# Side-chain substitutions in a minibinder against a BrnT family toxin

The starting design is a 75-residue minibinder that lays its first helix across the β-strands of a bacterial BrnT family toxin.

Target sequence: MARARFEWDSKKDEGNPEKHGVSFARAQFAFADPHRVIAEDIQHSSDERRHYCFGWVDGGILTVRFTFRNDVIRIFGAGYWRKGRRIYERENKIHRRASRRPQGYS

Starting design: MIRRKLILSEVELIEALVIYRLLLKDPSELTINPERLPDGTYSVVFTAEDTPDGRRLFDRFMRLLEEVIERLRRR

Predicted complex (target, then binder):
């Protein structure tokens, strides 16, 4: 029986750390953040609904892109992006100055 | 058998499943049974064993879920 609460394409995962500084294996831990924010990506949801999860991973607010089908979360993208950080901070009522943050937000 | 029925959005159901599977580590005392409705929401039945452990886990699960739902619906 598969341990398929989280899954991803291994080839996409192999490239993600170099491009965006995080593996999908690490990205799944955004879902463990008790302050995580999950939302549908309405702009990019057509026949298959797409979602974001924003959560703390490795000292920064990570944006995880995923689909949800048959009770499985399939990760297809992850990165430290400024828009996701702003959404997370707004939803958690965090007012941020030039304070600690991870390098490489895009 | 302890039973609760909620109508949830898809995001709310995803949150319930995250709590169940990741935070509480697939507790065998709880069952989540979603049914998709024509309007795209879900009728979700939560059940638990009527034992001290099942009642404790059900209460913990429902507290976590209600907190997340409240936050989502205030957006």
């Amino acid at each position: 029986m598969a341990r398929a609460r989280f899954e991803w394409d291994s080839k996409k995962d192999e490239g993600n750390p170099e491009k965006h500084g995080v593996s999908f294996a690490r990205a799944q831990f955004a879902f463990a953040d008790p302050h995580r924010v999950i939302a549908e990506d309405i702009q990019h949801s057509s026949d298959e609904r797409r979602h974001y999860c924003f959560g703390w991973v490795d000292g920064g607010i990570l944006t995880v892109r995923f689909t949800f089908r048959n009770d499985v979360i399939r990760i297809f993208g992850a990165g430290y992006w400024r828009k996701g950080r702003r959404i997370y901070e707004r939803e958690n009522k965090i007012h941020r100055r030039a304070s600690r943050r991870p390098q490489g937000y895009s | 058998m302890i039973r609760r029925k909620l109508i949830l959005s898809e995001v709310e159901l995803i949150e319930a499943l995250v709590i169940y599977r990741l935070l509480l580590k697939d507790p065998s005392e709880l069952t989540i049974n979603p049914e998709r409705l024509p309007d795209g929401t879900y009728s979700v039945v939560f059940t638990a064993e009527d034992t001290p452990d099942g009642r404790r886990l059900f209460d913990r699960f429902m507290r976590l879920l209600e907190e997340v739902i409240e936050r989502l619906r205030r957006r």

In the middle of that helix, binder Ile14 sits against target Ile38, His51, Phe66 and Phe68, with binder Val11, Leu17 and Val18 extending the nonpolar face. Salt bridges flank this patch, from binder Glu10 to target Arg49 and from binder Glu15 to target Arg36. Farther along, binder Arg21, Leu22 and Leu23 meet the target's N-terminal loop and a target helix, while binder Arg71 and Arg75 hydrogen-bond to the target backbone.

All structures and binding effects described here are computed, not measured. Each variant is made from, and compared with, the best design so far, called the working design.

## I14W

Tryptophan replaces binder Ile14, which nestles among target Ile38, His51, Phe66 and Phe68. The calculation strongly disfavors the variant and gives no reliable placement for it. The rigid indole is probably too large for the space that isoleucine fills.

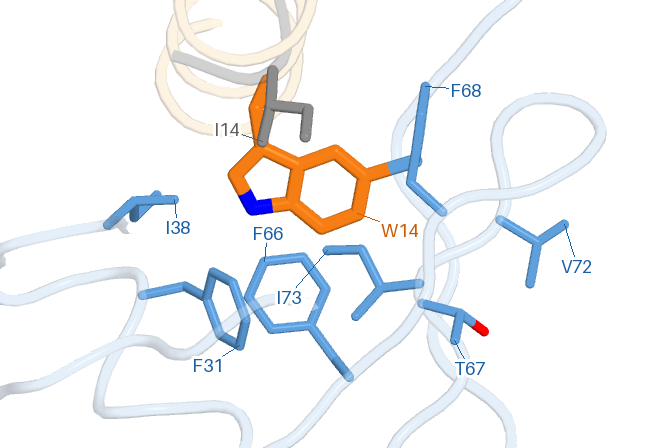
I14W is shown with the old side chain in gray, the new one in orange and target residues, including Ile38, Phe66 and Phe68, in blue. Throughout, dashed lines are the polar contacts of just the one model drawn; the text follows the consensus of the predictions, so the two can differ.

## L72W

Binder Leu72, on the second helix, only grazes target Ile38. Tryptophan here is heavily disfavored, and the binding mode becomes uncertain. With so little direct contact to lose, a plausible cause is that the added bulk crowds the binder's own packing or its approach to the target.

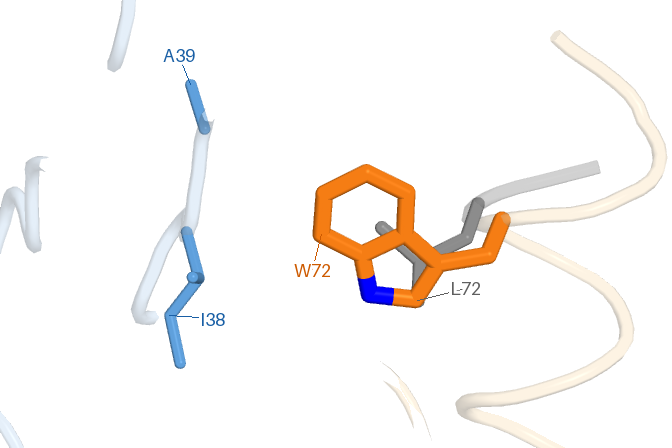
L72W is shown beside target Ile38 and Ala39.

## E15L

Binder Glu15 pairs with target Arg36 and leans on target Ile38. Changing it to leucine is strongly disfavored by the calculation, which settles on no trustworthy complex. Leucine could supply nonpolar contact but cannot complement a guanidinium group, so the missing salt bridge is the likely cost.

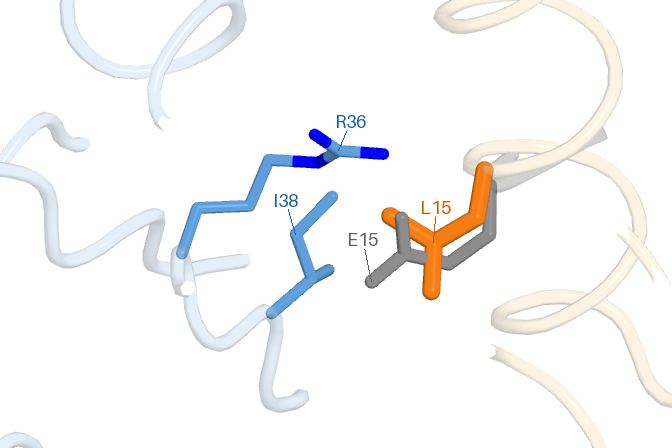
E15L is shown with target Arg36 and Ile38.

## I14Y

This variant puts tyrosine at binder position 14, where isoleucine meets target Ile38 and the rings of target His51, Phe66 and Phe68. It is disfavored by a wide margin, with no dependable geometry to inspect. Aromatic neighbors can suit another ring, but this site apparently cannot accommodate a long, flat side chain with a polar tip.

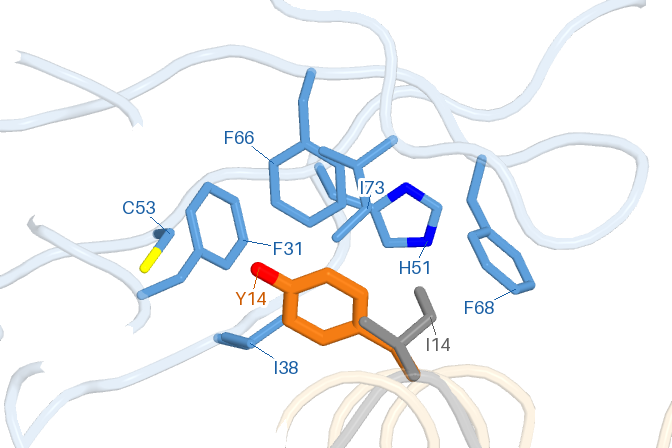
I14Y is laid onto the earlier design's pose, among target residues including Ile38, His51, Phe66 and Phe68.

## L17I

Binder Leu17, which rests on target Phe68, becomes isoleucine. The calculation has no real preference, so leucine stays. Isoleucine keeps the Phe68 contact and also reaches target Asp71, suggesting that this part of the interface is open enough to accept either branching pattern.

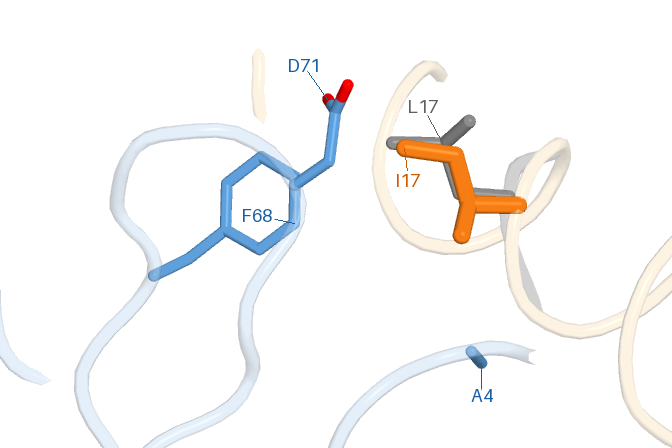
L17I is shown near target Ala4, Phe68 and Asp71.

## I14L

Leucine takes the place of binder Ile14, preserving the volume and hydrophobicity presented to target Ile38, His51, Phe66 and Phe68. The substitution is strongly disfavored, and the binder can no longer be placed with confidence. Because the two residues are isomers, size alone cannot be the explanation. The site seems to depend on shape, with the branch at the β-carbon rather than the γ-carbon.

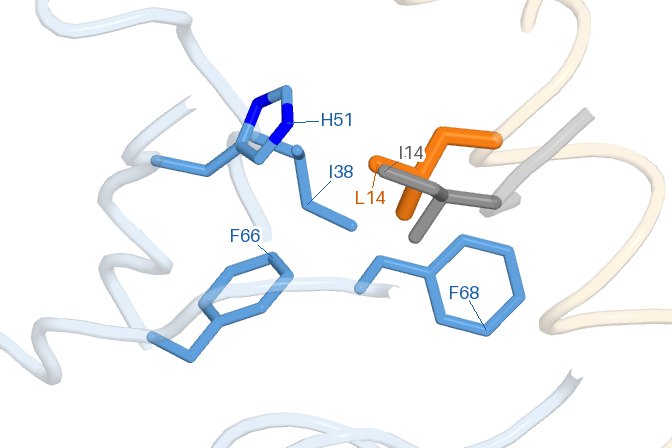
I14L is shown against target Ile38, His51, Phe66 and Phe68.

## V11K

Binder Val11 lies against target Ile38 and is changed to lysine. The calculation disfavors this sharply and yields no convincing arrangement of the two proteins. A long, charged side chain is presumably a poor replacement for a compact nonpolar contact on the target strand.

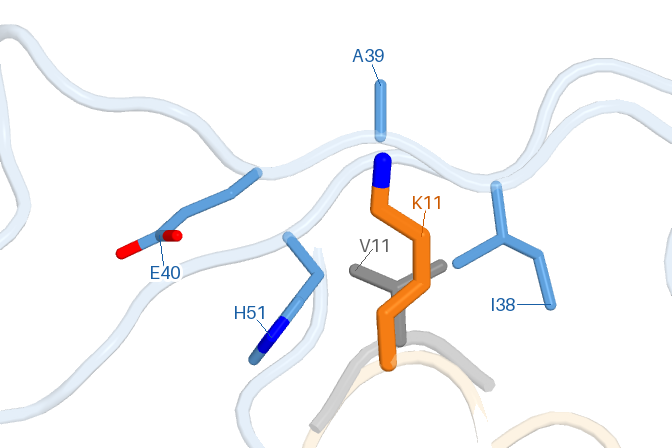
V11K is shown with target Ile38, Ala39, Glu40 and His51.

## I14K

Lysine is substituted for binder Ile14 in the cluster of target Ile38, His51, Phe66 and Phe68. The result is heavily disfavored, and its docking is unresolved. Besides giving up isoleucine's shape, the variant would probably have to strip water from an ammonium group in largely nonpolar surroundings.

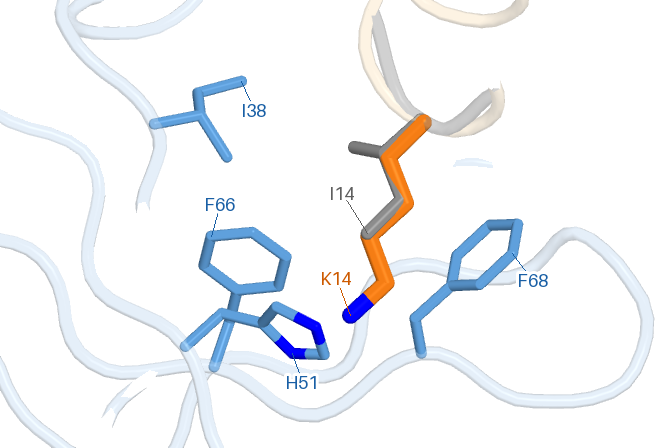
I14K is overlaid on the earlier design's pose, with target Ile38, His51, Phe66 and Phe68.

## L24V

Binder Leu24, in the loop after the first helix, makes no persistent contact with the target. Shortening it to valine is strongly favored by the calculation, and this variant becomes the working design.

Valine does not engage the target either, but contacts shift nearby. Binder Leu17 gains target Arg3, and binder Arg21 gains target Phe6. Meanwhile binder Leu22 leaves target Phe6 and Phe31, and binder Leu23 leaves target Ala32. The effect appears indirect: a smaller loop residue may let the end of the helix settle differently against the target's N-terminal segment.

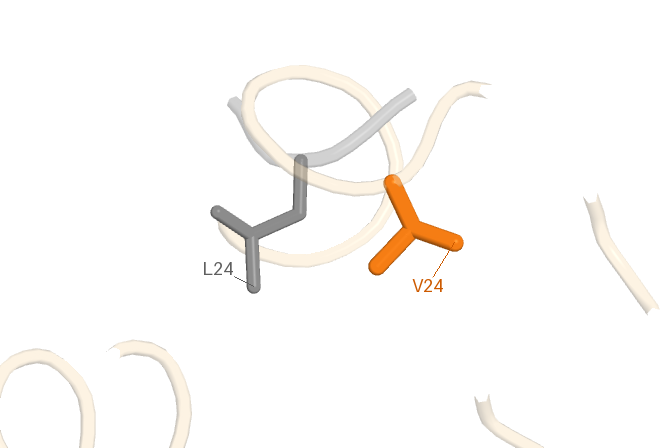
L24V is shown with no target residue close enough to be drawn.

## L17Y

In the new working design, binder Leu17 touches target Ala2, Arg3, Ala4, Phe68 and Asp71. Tyrosine in its place is neither favored nor disfavored, and is not kept. The ring holds on to Ala2, Phe68 and Asp71 but not Arg3 or Ala4, and binder Glu10 loses its hydrogen bond to target His51. As with L17I, the position looks tolerant of different side chains that can cover target Phe68.

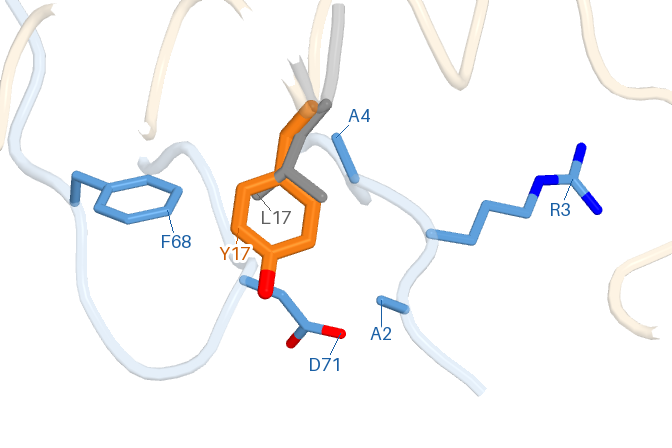
L17Y is shown among target Ala2, Arg3, Ala4, Phe68 and Asp71.

## E10L

Binder Glu10 forms a salt bridge with target Arg49, hydrogen-bonds to target His51 and lies along target Phe68. The calculation strongly disfavors leucine here. The new side chain still touches Arg49 and Phe68, but the polar interactions are gone. Binder Leu13 also loses target Phe68, and binder Leu17 loses target Asp71. Since L17Y gives up the His51 hydrogen bond without an evident penalty, the charge pair may be the more important loss.

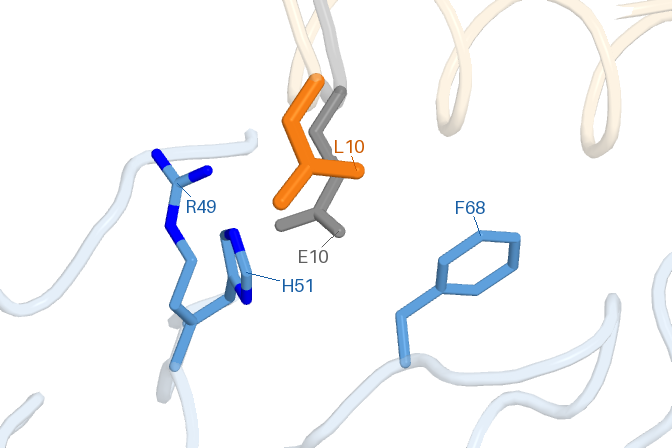
E10L is shown with target Arg49, His51 and Phe68.

## I14M

Flexible, unbranched methionine replaces binder Ile14 against target Ile38, His51, Phe66 and Phe68. It is disfavored by a large margin, and no well-defined complex emerges. Taken with the leucine result, this suggests that hydrophobicity is not enough and that the site needs isoleucine's compact, β-branched form.

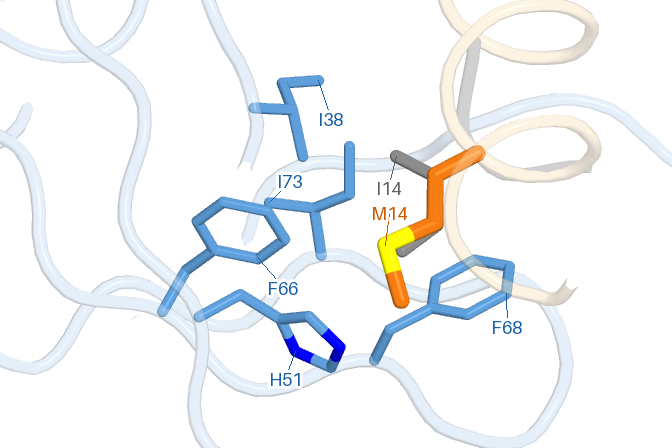
I14M is shown among target Ile38, His51, Phe66, Phe68 and Ile73.

## L72I

Binder Leu72, with its glancing contact to target Ile38, becomes isoleucine. The calculation favors the substitution, which joins L24V in the working design. Ile72 has no lasting target contact of its own, while binder Val11 picks up target Ala39 and binder Leu17 lets go of target Arg3. These changes do not clearly explain the gain. The position may tune how the binder's helices sit, with room for a reshaped aliphatic side chain but not for tryptophan.

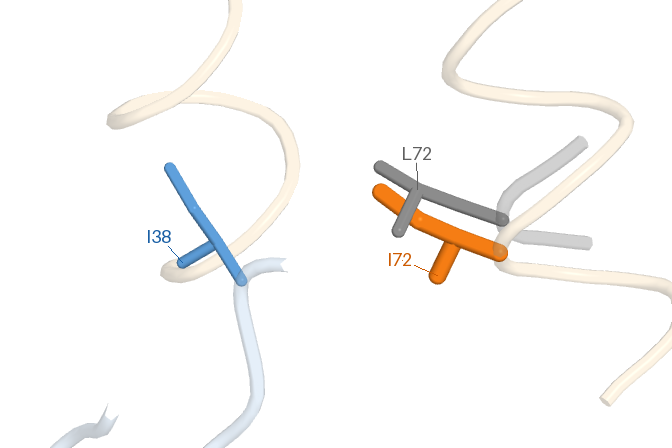
L72I is shown near target Ile38.

## E66D

Binder Glu66, on the second helix, has no stable partner on the target and is shortened to aspartate. The calculation is essentially indifferent, so glutamate remains. Aspartate also stays clear of the target and carries the same charge, which probably accounts for the lack of effect.

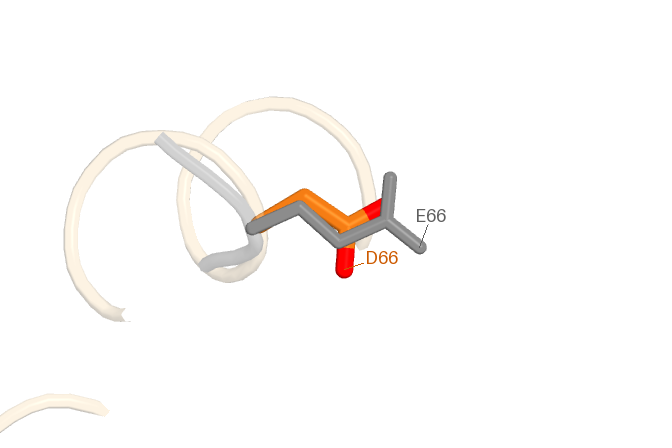
E66D is shown without target residues, as none lies near enough to draw.

## R36P

The binder's own Arg36, on its second strand, lies near the like charge of target Arg49. With proline there, the variant comes out about level with the working design and is not carried forward. Proline makes no sustained contact with the target. Either the repulsion matters little, or the benefit of removing it may be offset by placing proline in a strand.

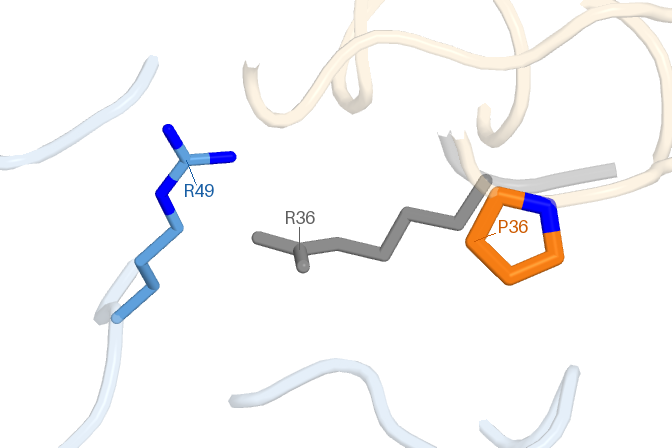
Binder substitution R36P is shown beside target Arg49.

## V11G

Glycine removes the side chain of binder Val11, which now contacts target Ile38 and Ala39. This is strongly disfavored by the calculation. Position 11 falls out of contact and binder Ile14 loses target Ile38, although binder Leu17 regains target Arg3. Together with V11K, the result points to a need for compact nonpolar bulk that supports the central packing. Glycine may also loosen the helix.

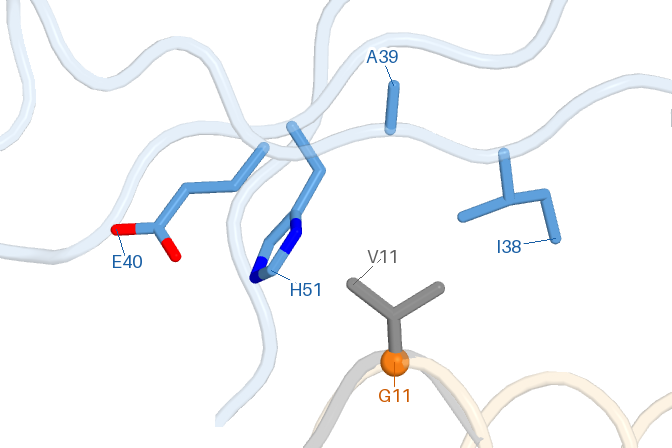
V11G is shown opposite target Ile38, Ala39, Glu40 and His51.

## L22D

Binder Leu22, near the end of the first helix, now rests on target Ala32. Aspartate leaves the prediction much as it was, and leucine is retained. The Ala32 contact disappears with nothing to replace it, so this peripheral packing seems to contribute little.

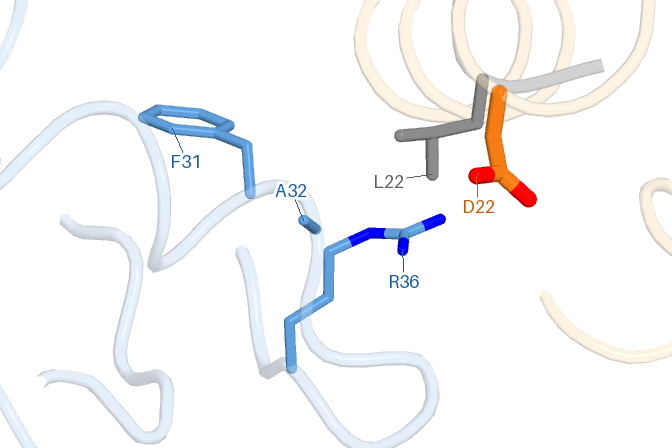
L22D is shown near target Phe31, Ala32 and Arg36.

## Y20A

Binder Tyr20 lies against target Arg3 and is cut back to alanine. The variant is favored by the calculation and becomes the working design, keeping L24V and L72I.

Ala20 only brushes Arg3, but new interactions form around it. Binder Leu17 regains target Arg3 and makes a backbone-to-backbone hydrogen bond with target Ala4, while losing target Asp71. The backbone of binder Val24 also hydrogen-bonds to target Arg3. Removing the ring plausibly lets the target's N-terminal segment lie closer, and alanine's high helix propensity may help.

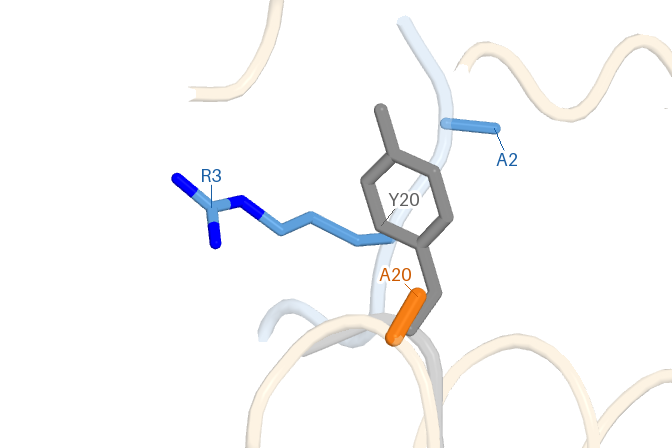
Y20A is shown with target Ala2 and Arg3.

## V24A

Binder Val24, whose backbone hydrogen-bonds to target Arg3, is trimmed to alanine. The calculation finds little to choose between them, so valine stays. The hydrogen bond persists, as is reasonable for a main-chain interaction. The earlier gain at this position may therefore owe more to removing leucine's bulk than to valine itself.

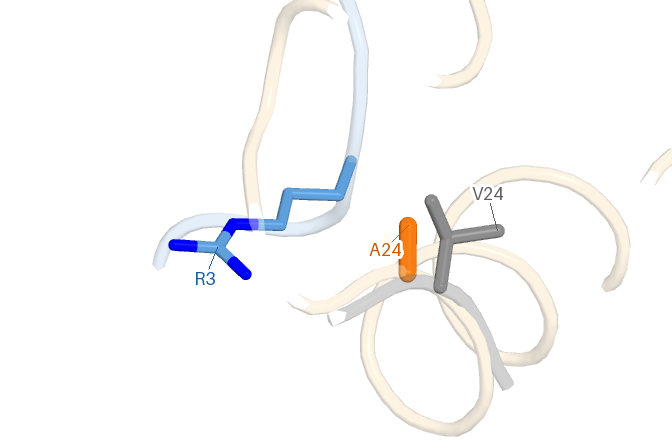
V24A is shown beside target Arg3.

## Y20A+L24V+L72I

The best design overall carries Y20A+L24V+L72I and is strongly favored over the start, with a confidently predicted interface.

Final design: MIRRKLILSEVELIEALVIARLLVKDPSELTINPERLPDGTYSVVFTAEDTPDGRRLFDRFMRLLEEVIERIRRR

The central contacts of the first helix are preserved, and the target's N-terminal segment is more closely engaged. Binder Arg21 lies along target Arg3, Ala4 and Phe6 and hydrogen-bonds to the Ala4 backbone, while binder Pro27 meets target Arg3. At the binder's C-terminus, Arg75 keeps its hydrogen bond to the backbone of target Ile38 and forms a salt bridge with target Glu91.

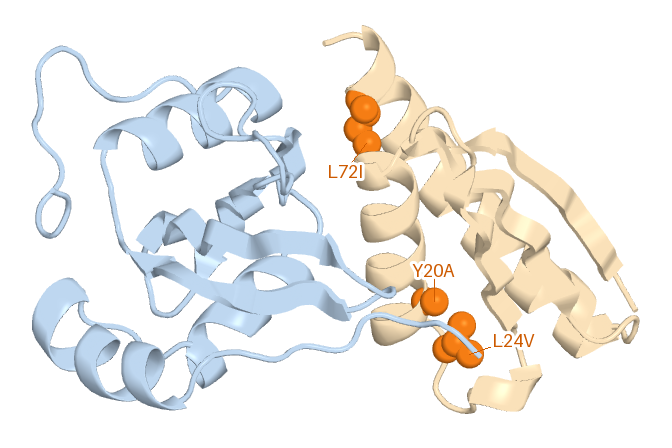
The whole final complex is shown with the target in pale blue, the binder in pale orange and the side chains changed by Y20A+L24V+L72I as orange spheres.

## What this target wants from a binder

The predictions favor a helix with a closely fitted nonpolar center and acidic flanks. Binder position 14 calls for isoleucine against target Ile38, His51, Phe66 and Phe68, and position 11 for a compact hydrophobe such as valine against target Ile38 and Ala39. Glutamates at binder positions 10 and 15 complement target Arg49 and Arg36. Binder position 17 is more forgiving, covering target Phe68 with leucine, isoleucine or tyrosine.

Around that core, the predicted gains come from side chains that make little or no target contact themselves. Small residues are preferred at binder positions 20 (alanine) and 24 (valine or alanine), probably because they help the target's N-terminal segment settle against the binder, and isoleucine is preferred at 72. The substitutions tried at binder positions 22, 36 and 66 make little difference.

On the binder, the calculations argue against aromatic residues, lysine and even leucine or methionine at 14, against lysine or glycine at 11, against tryptophan at 72, and against trading either flanking glutamate for leucine.